User: The target is a DNA-directed RNA polymerase from a viral metagenome, possibly just one domain.

Target sequence: MDLHPEVKPIFRNEVNDALKQPRITMPFFTKYEFVVLMSARAQQIAEGSKPLVSLDGLRTSDPRFLDRVVRREIEQRKLPYLIRRQLPSGLSEYWSAQELELIW

Starting nanobody, numbered sequentially: QVQLQESGGGLVQAGGSLRLSCAASGNVEGILALGWYRQAPGKEREFVAAISRFGKAEYADSVKGRFTISRDNAKNTVYLQMNSLKPEDTAVYYCASYNLAYWGQGTQVTVSS

Modelled complex:
Amino acid sequence: MDLHPEVKPIFRNEVNDALKQPRITMPFFTKYEFVVLMSARAQQIAEGSKPLVSLDGLRTSDPRFLDRVVRREIEQRKLPYLIRRQLPSGLSEYWSAQELELIW
Amino acid sequence: QVQLQESGGGLVQAGGSLRLSCAASGNVEGILALGWYRQAPGKEREFVAAISRFGKAEYADSVKGRFTISRDNAKNTVYLQMNSLKPEDTAVYYCASYNLAYWGQGTQVTVSS
Repeated sequence: MDLHPEVKPIFRNEVNDALKQPRITMPFFTKYEFVVLMSARAQQIAEGSKPLVSLDGLRTSDPRFLDRVVRREIEQRKLPYLIRRQLPSGLSEYWSAQELELIW
Repeated sequence: QVQLQESGGGLVQAGGSLRLSCAASGNVEGILALGWYRQAPGKEREFVAAISRFGKAEYADSVKGRFTISRDNAKNTVYLQMNSLKPEDTAVYYCASYNLAYWGQGTQVTVSS
């Protein structure tokens, strides 16, 4: 599945129309989608982007600090990312990261 | 090399209940979630419900409140409890892995009015 780095907030009409299409895949992140999303978002924060969640209870000295921040962002459904799933048929499904459940 | 076997389908009157089972066998350790799909005659296959190996469940809007998915990890079996059945629930119900690589043969559910 490809992440679309050009994805704007969900209010874009073309993205909204794609997100309304019926889906056959399950509403869970794949491991690949999670790894790519985690890496991309952690890099954005490392480059100065502000976290979209409260950092209460997190310590900046933790070597896993960025991973914990991004996981909280995913769990609180704050990340405005579009995920494309290309089906074996060649058709694509589009999911907001905010629609997917993290299962590990 | 995963086998999925559905059971529990049948004929039931509207308002009734059925419980479907999906038993997974073979190399099941990589399966993170199992779910149910259904296909009515002349319609496309649609998502019904899924449950992760950690017990997180998701449902289609059309079945929320009426269907409950559950999992017995010791038996590698997923159950779909279908209550308050409607004629619109008539379909062949398929069990599938979350990556859609493995599918069962299907079990017929028929809800008479």

Expert: Every structure here is predicted, and each binding verdict rests on scoring those computed interfaces, not on measurement.

User: With the starting nanobody as the reference, what does Gly35Ser do in CDR1?

Expert: Predicted binding is weaker. Gly35 only grazes target Met26, and with serine the model finds no reliable pose. There may be little room for a side chain here.

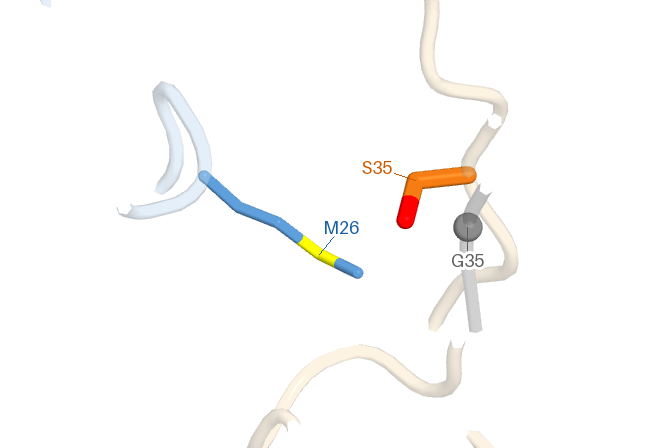
Gly35Ser beside target Met26, with the old residue gray, the new one orange and the target blue. Each close-up shows one of several predicted models, with close polar atoms joined by dashes; only those that persist from model to model count as bonds in the text.

User: What about Ser52Phe in CDR2?

Expert: Computed binding goes down. The small serine rests against target Ile103, while the phenylalanine variant has no dependable placement. A ring could suit that greasy neighbor, but perhaps doesn't fit.

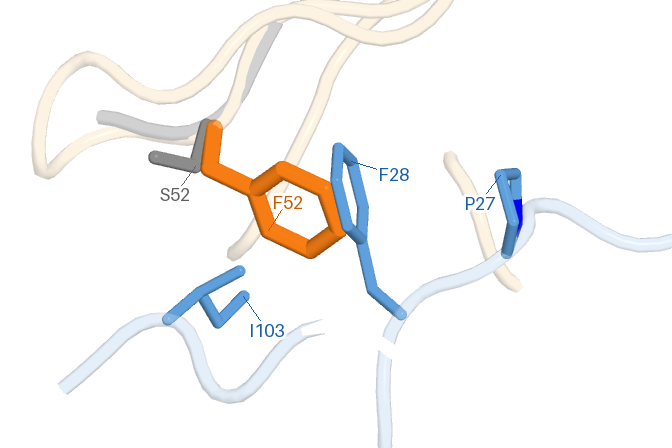
Ser52Phe laid onto the reference pose, near target Pro27, Phe28 and Ile103.

User: And Ser52Asp?

Expert: This is also predicted to bind worse, with an uncertain pose. Aspartate is much smaller than phenylalanine, but would probably put a charge against target Ile103.

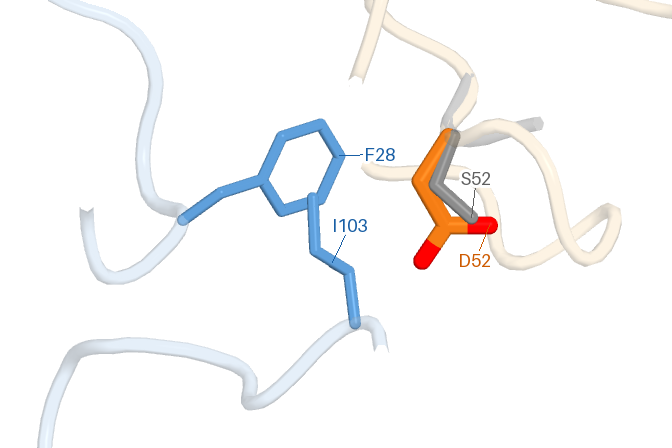
Ser52Asp laid onto the reference pose, near target Phe28 and Ile103.

User: How does Ser52Tyr + Phe54Ile + Leu100Arg fare?

Expert: It is inferior by the score. In the reference, Ser52 meets target Ile103, Phe54 covers target Ile103 and Trp104, and the binder's Leu100 leans on target Thr25. The variant has no trustworthy pose, and no single swap can be blamed.

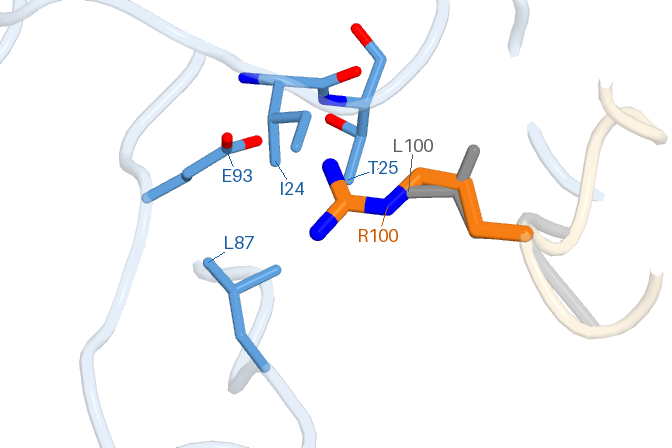
Leu100Arg laid onto the reference pose, near target Ile24, Thr25, Leu87 and Glu93.

User: What happens with Ser97Thr in CDR3?

Expert: Predicted binding is essentially unchanged, so the starting design remains the reference. Both residues merely brush target Met26, and the extra methyl group seems to add little.

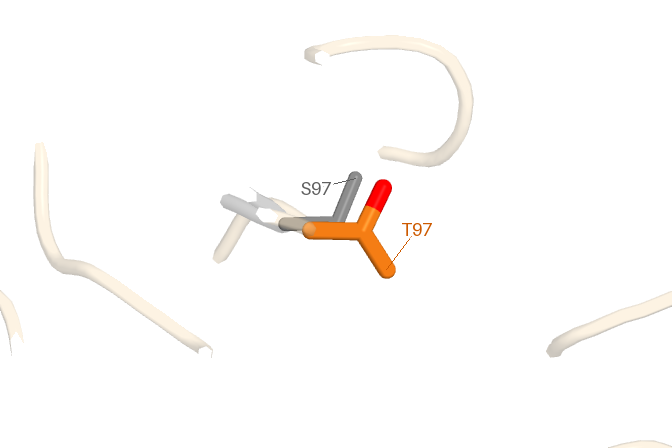
Ser97Thr, with no target residue close enough to be drawn.

User: What about Leu32Phe + Glu58Arg + Tyr98Leu?

Expert: Predicted binding is much stronger, and this becomes the reference. In CDR1, Leu32 lies against target Ile103, whereas Phe32 meets target Trp104. In CDR3, Leu98 keeps the tyrosine's contact with target Met26 and trades Thr30 for Phe28.

In CDR2, Glu58 sits near the like-charged target Glu101. Arg58 removes that mismatch, still lies along target Pro27 and Phe28, and hydrogen-bonds to the backbone of target Pro27 and Glu99, though it nears the target's positive Arg77. Better charge pairing and nonpolar packing may both help, but the trial cannot divide the credit.

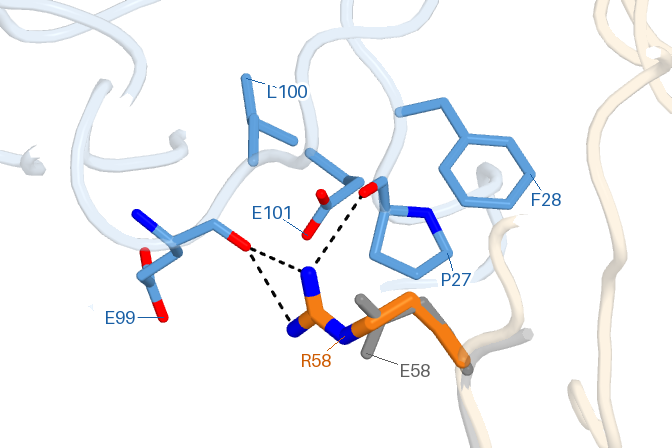
Glu58Arg among target Pro27, Phe28, Glu99, Leu100 and Glu101.

User: What does the binder's Leu100Tyr do in CDR3?

Expert: Computed binding drops sharply. Leucine touches target Met1 and Thr25. Tyrosine keeps those, adds target Leu3 and Met26, and hydrogen-bonds to the Met26 backbone. These contacts don't explain the loss, a reminder that touching more need not mean fitting better.

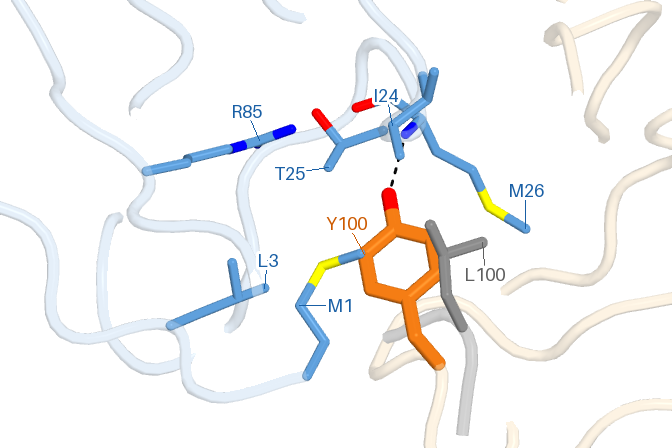
Leu100Tyr among target Met1, Leu3, Ile24, Thr25, Met26 and Arg85.

User: And Arg58Tyr?

Expert: By the model, it is far less likely to bind, and no convincing pose emerges. Tyrosine lacks arginine's charge and probably cannot reproduce its hydrogen bonds to the backbone of target Pro27 and Glu99.

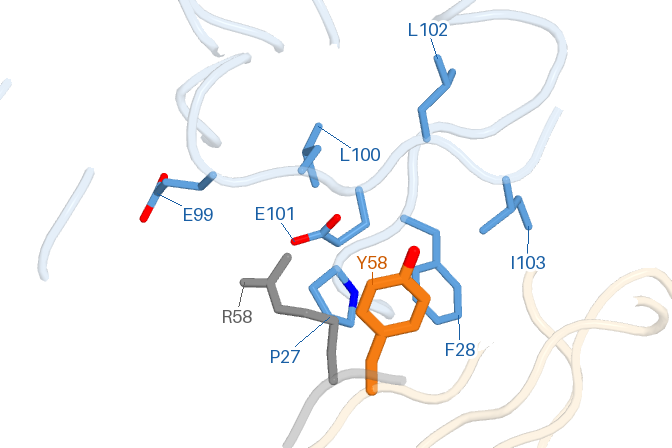
Arg58Tyr near target Pro27, Phe28 and Glu99 through Ile103.

User: How about Phe54Ile alone?

Expert: It is predicted to bind better and becomes the reference. Phe54 by now only skims target Ile103, while isoleucine settles against it, perhaps because a compact, branched chain fits more closely. A swap from a losing combination can thus help in another setting.

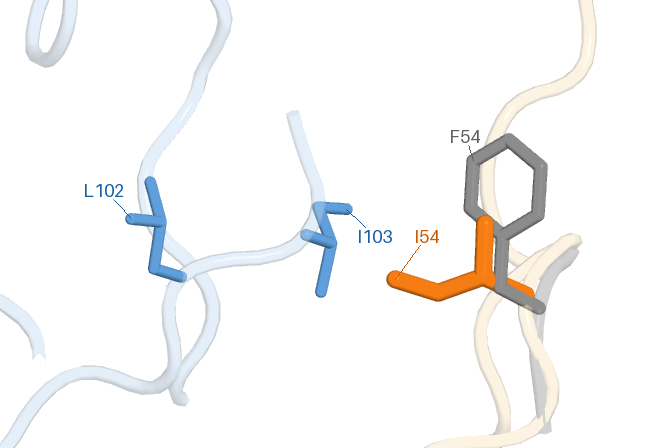
Phe54Ile beside target Leu102 and Ile103.

User: What comes of Ile51Thr in CDR2?

Expert: Predicted binding is much weaker. Either residue hardly reaches target Phe28, so the contacts offer no explanation. Isoleucine may support the loop from within, a job the polar threonine would do poorly.

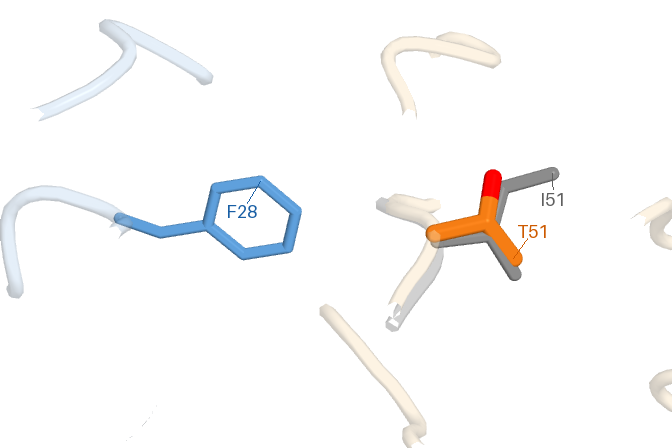
Ile51Thr near target Phe28.

User: What about Lys56Gly + Leu100Ile + Ala101Pro?

Expert: It is far inferior by the score, with no reliable pose. In the reference, Lys56 forms a salt bridge with target Glu101 and a hydrogen bond to the target's Leu102 backbone. The binder's Leu100 contacts target Met1 and Thr25, and Ala101 grazes target Met1 and Asp2. Glycine removes the lysine's charge and proline could bend CDR3, but their effects aren't separated.

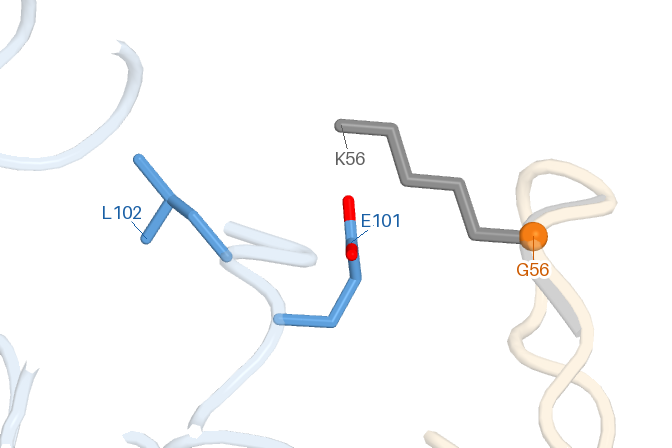
Lys56Gly laid onto the reference pose, near target Glu101 and Leu102.

User: And Leu34Phe in CDR1?

Expert: Computed binding falls steeply. Both side chains have only marginal contact with target Met26, which leaves the drop unexplained. The ring might disturb the nanobody's own core.

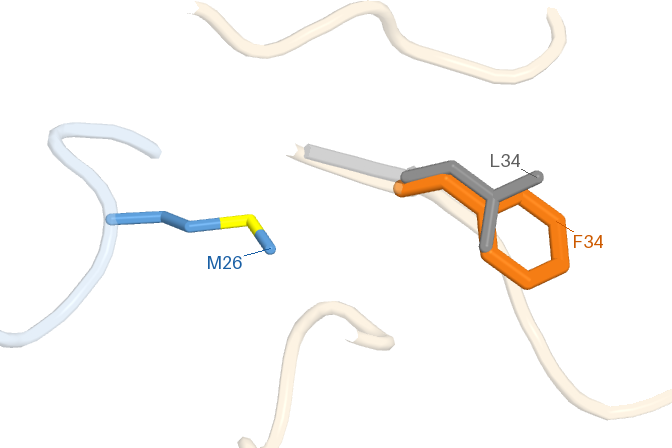
Leu34Phe near target Met26.

User: What does Asn99Tyr do in CDR3?

Expert: Computed binding goes up, making this the reference. Asparagine just brushes target Met1, Asp2 and Leu3, whereas tyrosine rests on target Thr30. Its broad ring plausibly turns a loose edge into useful packing.

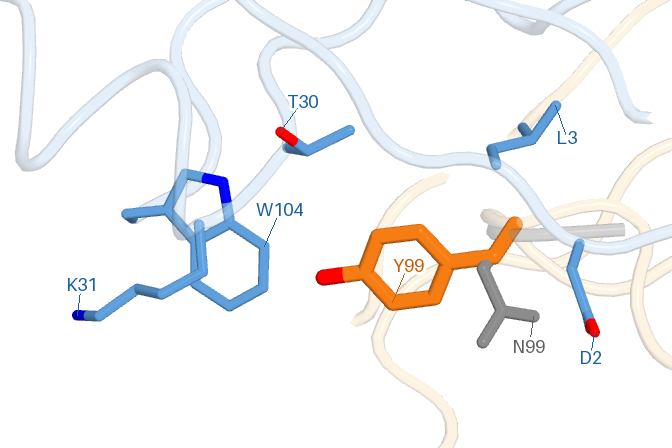
Asn99Tyr among target Asp2, Leu3, Thr30, Lys31 and Trp104.

User: How does Phe32Trp compare?

Expert: Predicted binding holds about level, and the reference keeps Phe32. Both rings lie against target Trp104, so either aromatic seems adequate.

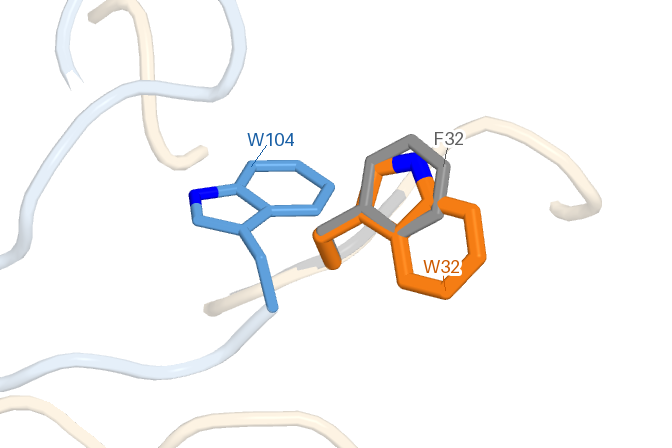
Phe32Trp beside target Trp104.

User: And Ser52Trp?

Expert: It is predicted to bind far worse and cannot be placed with confidence. Together with the phenylalanine and aspartate results, this suggests a tight spot beside target Ile103 that tolerates neither bulk nor negative charge.

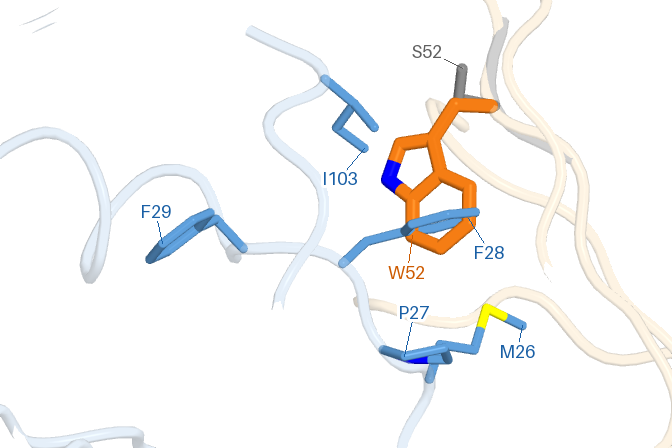
Ser52Trp laid onto the reference pose, near target Met26, Pro27, Phe28, Phe29 and Ile103.

User: What about Leu34Ile + Ser52Thr + Arg58Asn?

Expert: The model makes it much less likely to bind, with no dependable pose. In the reference, Leu34 skims target Met26 and Ser52 meets target Ile103. Arg58 keeps its backbone hydrogen bonds and now also forms a salt bridge with target Glu101. Short, neutral asparagine is unlikely to replace these, but any of the swaps could contribute.

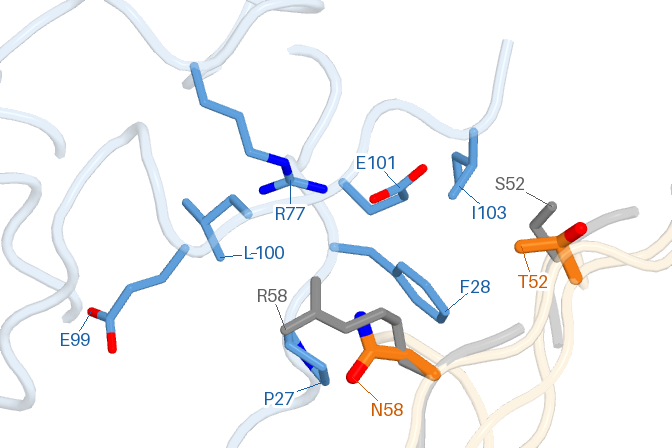
Arg58Asn and Ser52Thr near target Pro27, Phe28, Arg77, Glu99, Leu100, Glu101 and Ile103.

User: What happens with Leu98Pro?

Expert: Predicted binding is far weaker. Leucine spans target Met26, Phe28 and Trp104, while proline retains only Met26. Other contacts shift too: the binder's Phe32 moves from target Trp104 to Ile103, its Tyr37 loses target Met26, and its Leu100 loses target Thr25, although Tyr99 gains target Thr25 and Arg85. Proline probably both shrinks the nonpolar contact and reshapes CDR3.

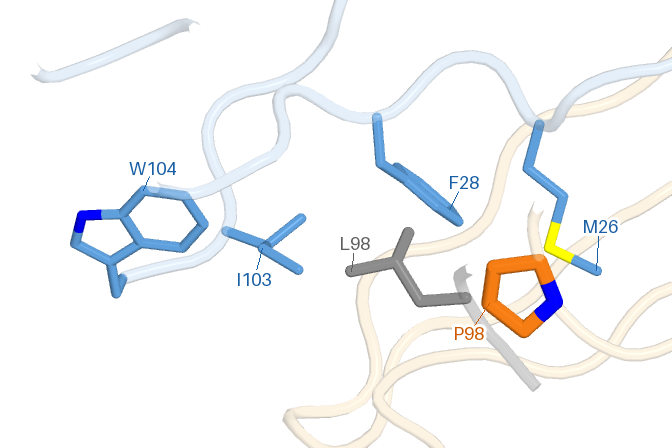
Leu98Pro near target Met26, Phe28, Ile103 and Trp104.

User: Which design is best overall?

Expert: The one carrying Leu32Phe + Phe54Ile + Glu58Arg + Tyr98Leu + Asn99Tyr. It is predicted to bind far better than the start, with a confidently modelled interface.

Its sequence is: QVQLQESGGGLVQAGGSLRLSCAASGNVEGIFALGWYRQAPGKEREFVAAISRIGKARYADSVKGRFTISRDNAKNTVYLQMNSLKPEDTAVYYCASLYLAYWGQGTQVTVSS

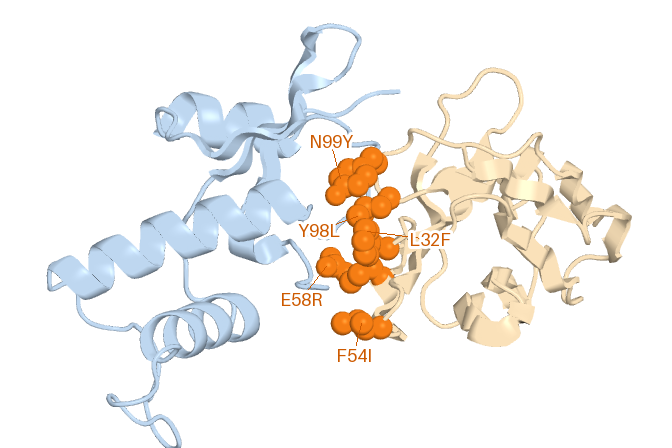
The final complex, with the target pale blue, the binder pale orange and the changed side chains as orange spheres.

User: What does this target want from a binder?

Expert: The predictions favor nonpolar cover for two target loop stretches, Ile24 to Thr30 and Glu99 to Trp104, with positive charge near target Glu101.

On the binder, that means an aromatic at 32 against target Trp104, leucine at 98 across target Met26, Phe28 and Trp104, isoleucine at 54 on target Ile103, and tyrosine at 99 on target Thr30. Lys56 and Arg58 pair with target Glu101 and hydrogen-bond to the target backbone, though Lys56 is never tested alone. The binder's Ala33, Tyr37, Phe47 and Ala50, never varied, line the first stretch, with Tyr37 hydrogen-bonding to the backbone of target Ile24.

The predictions also favor keeping the binder's Gly35, Ser52 and Leu100, along with Leu34 and Ile51 despite their slight contact. They argue against bulk or negative charge at 52, tyrosine at 58 or 100, and proline at 98.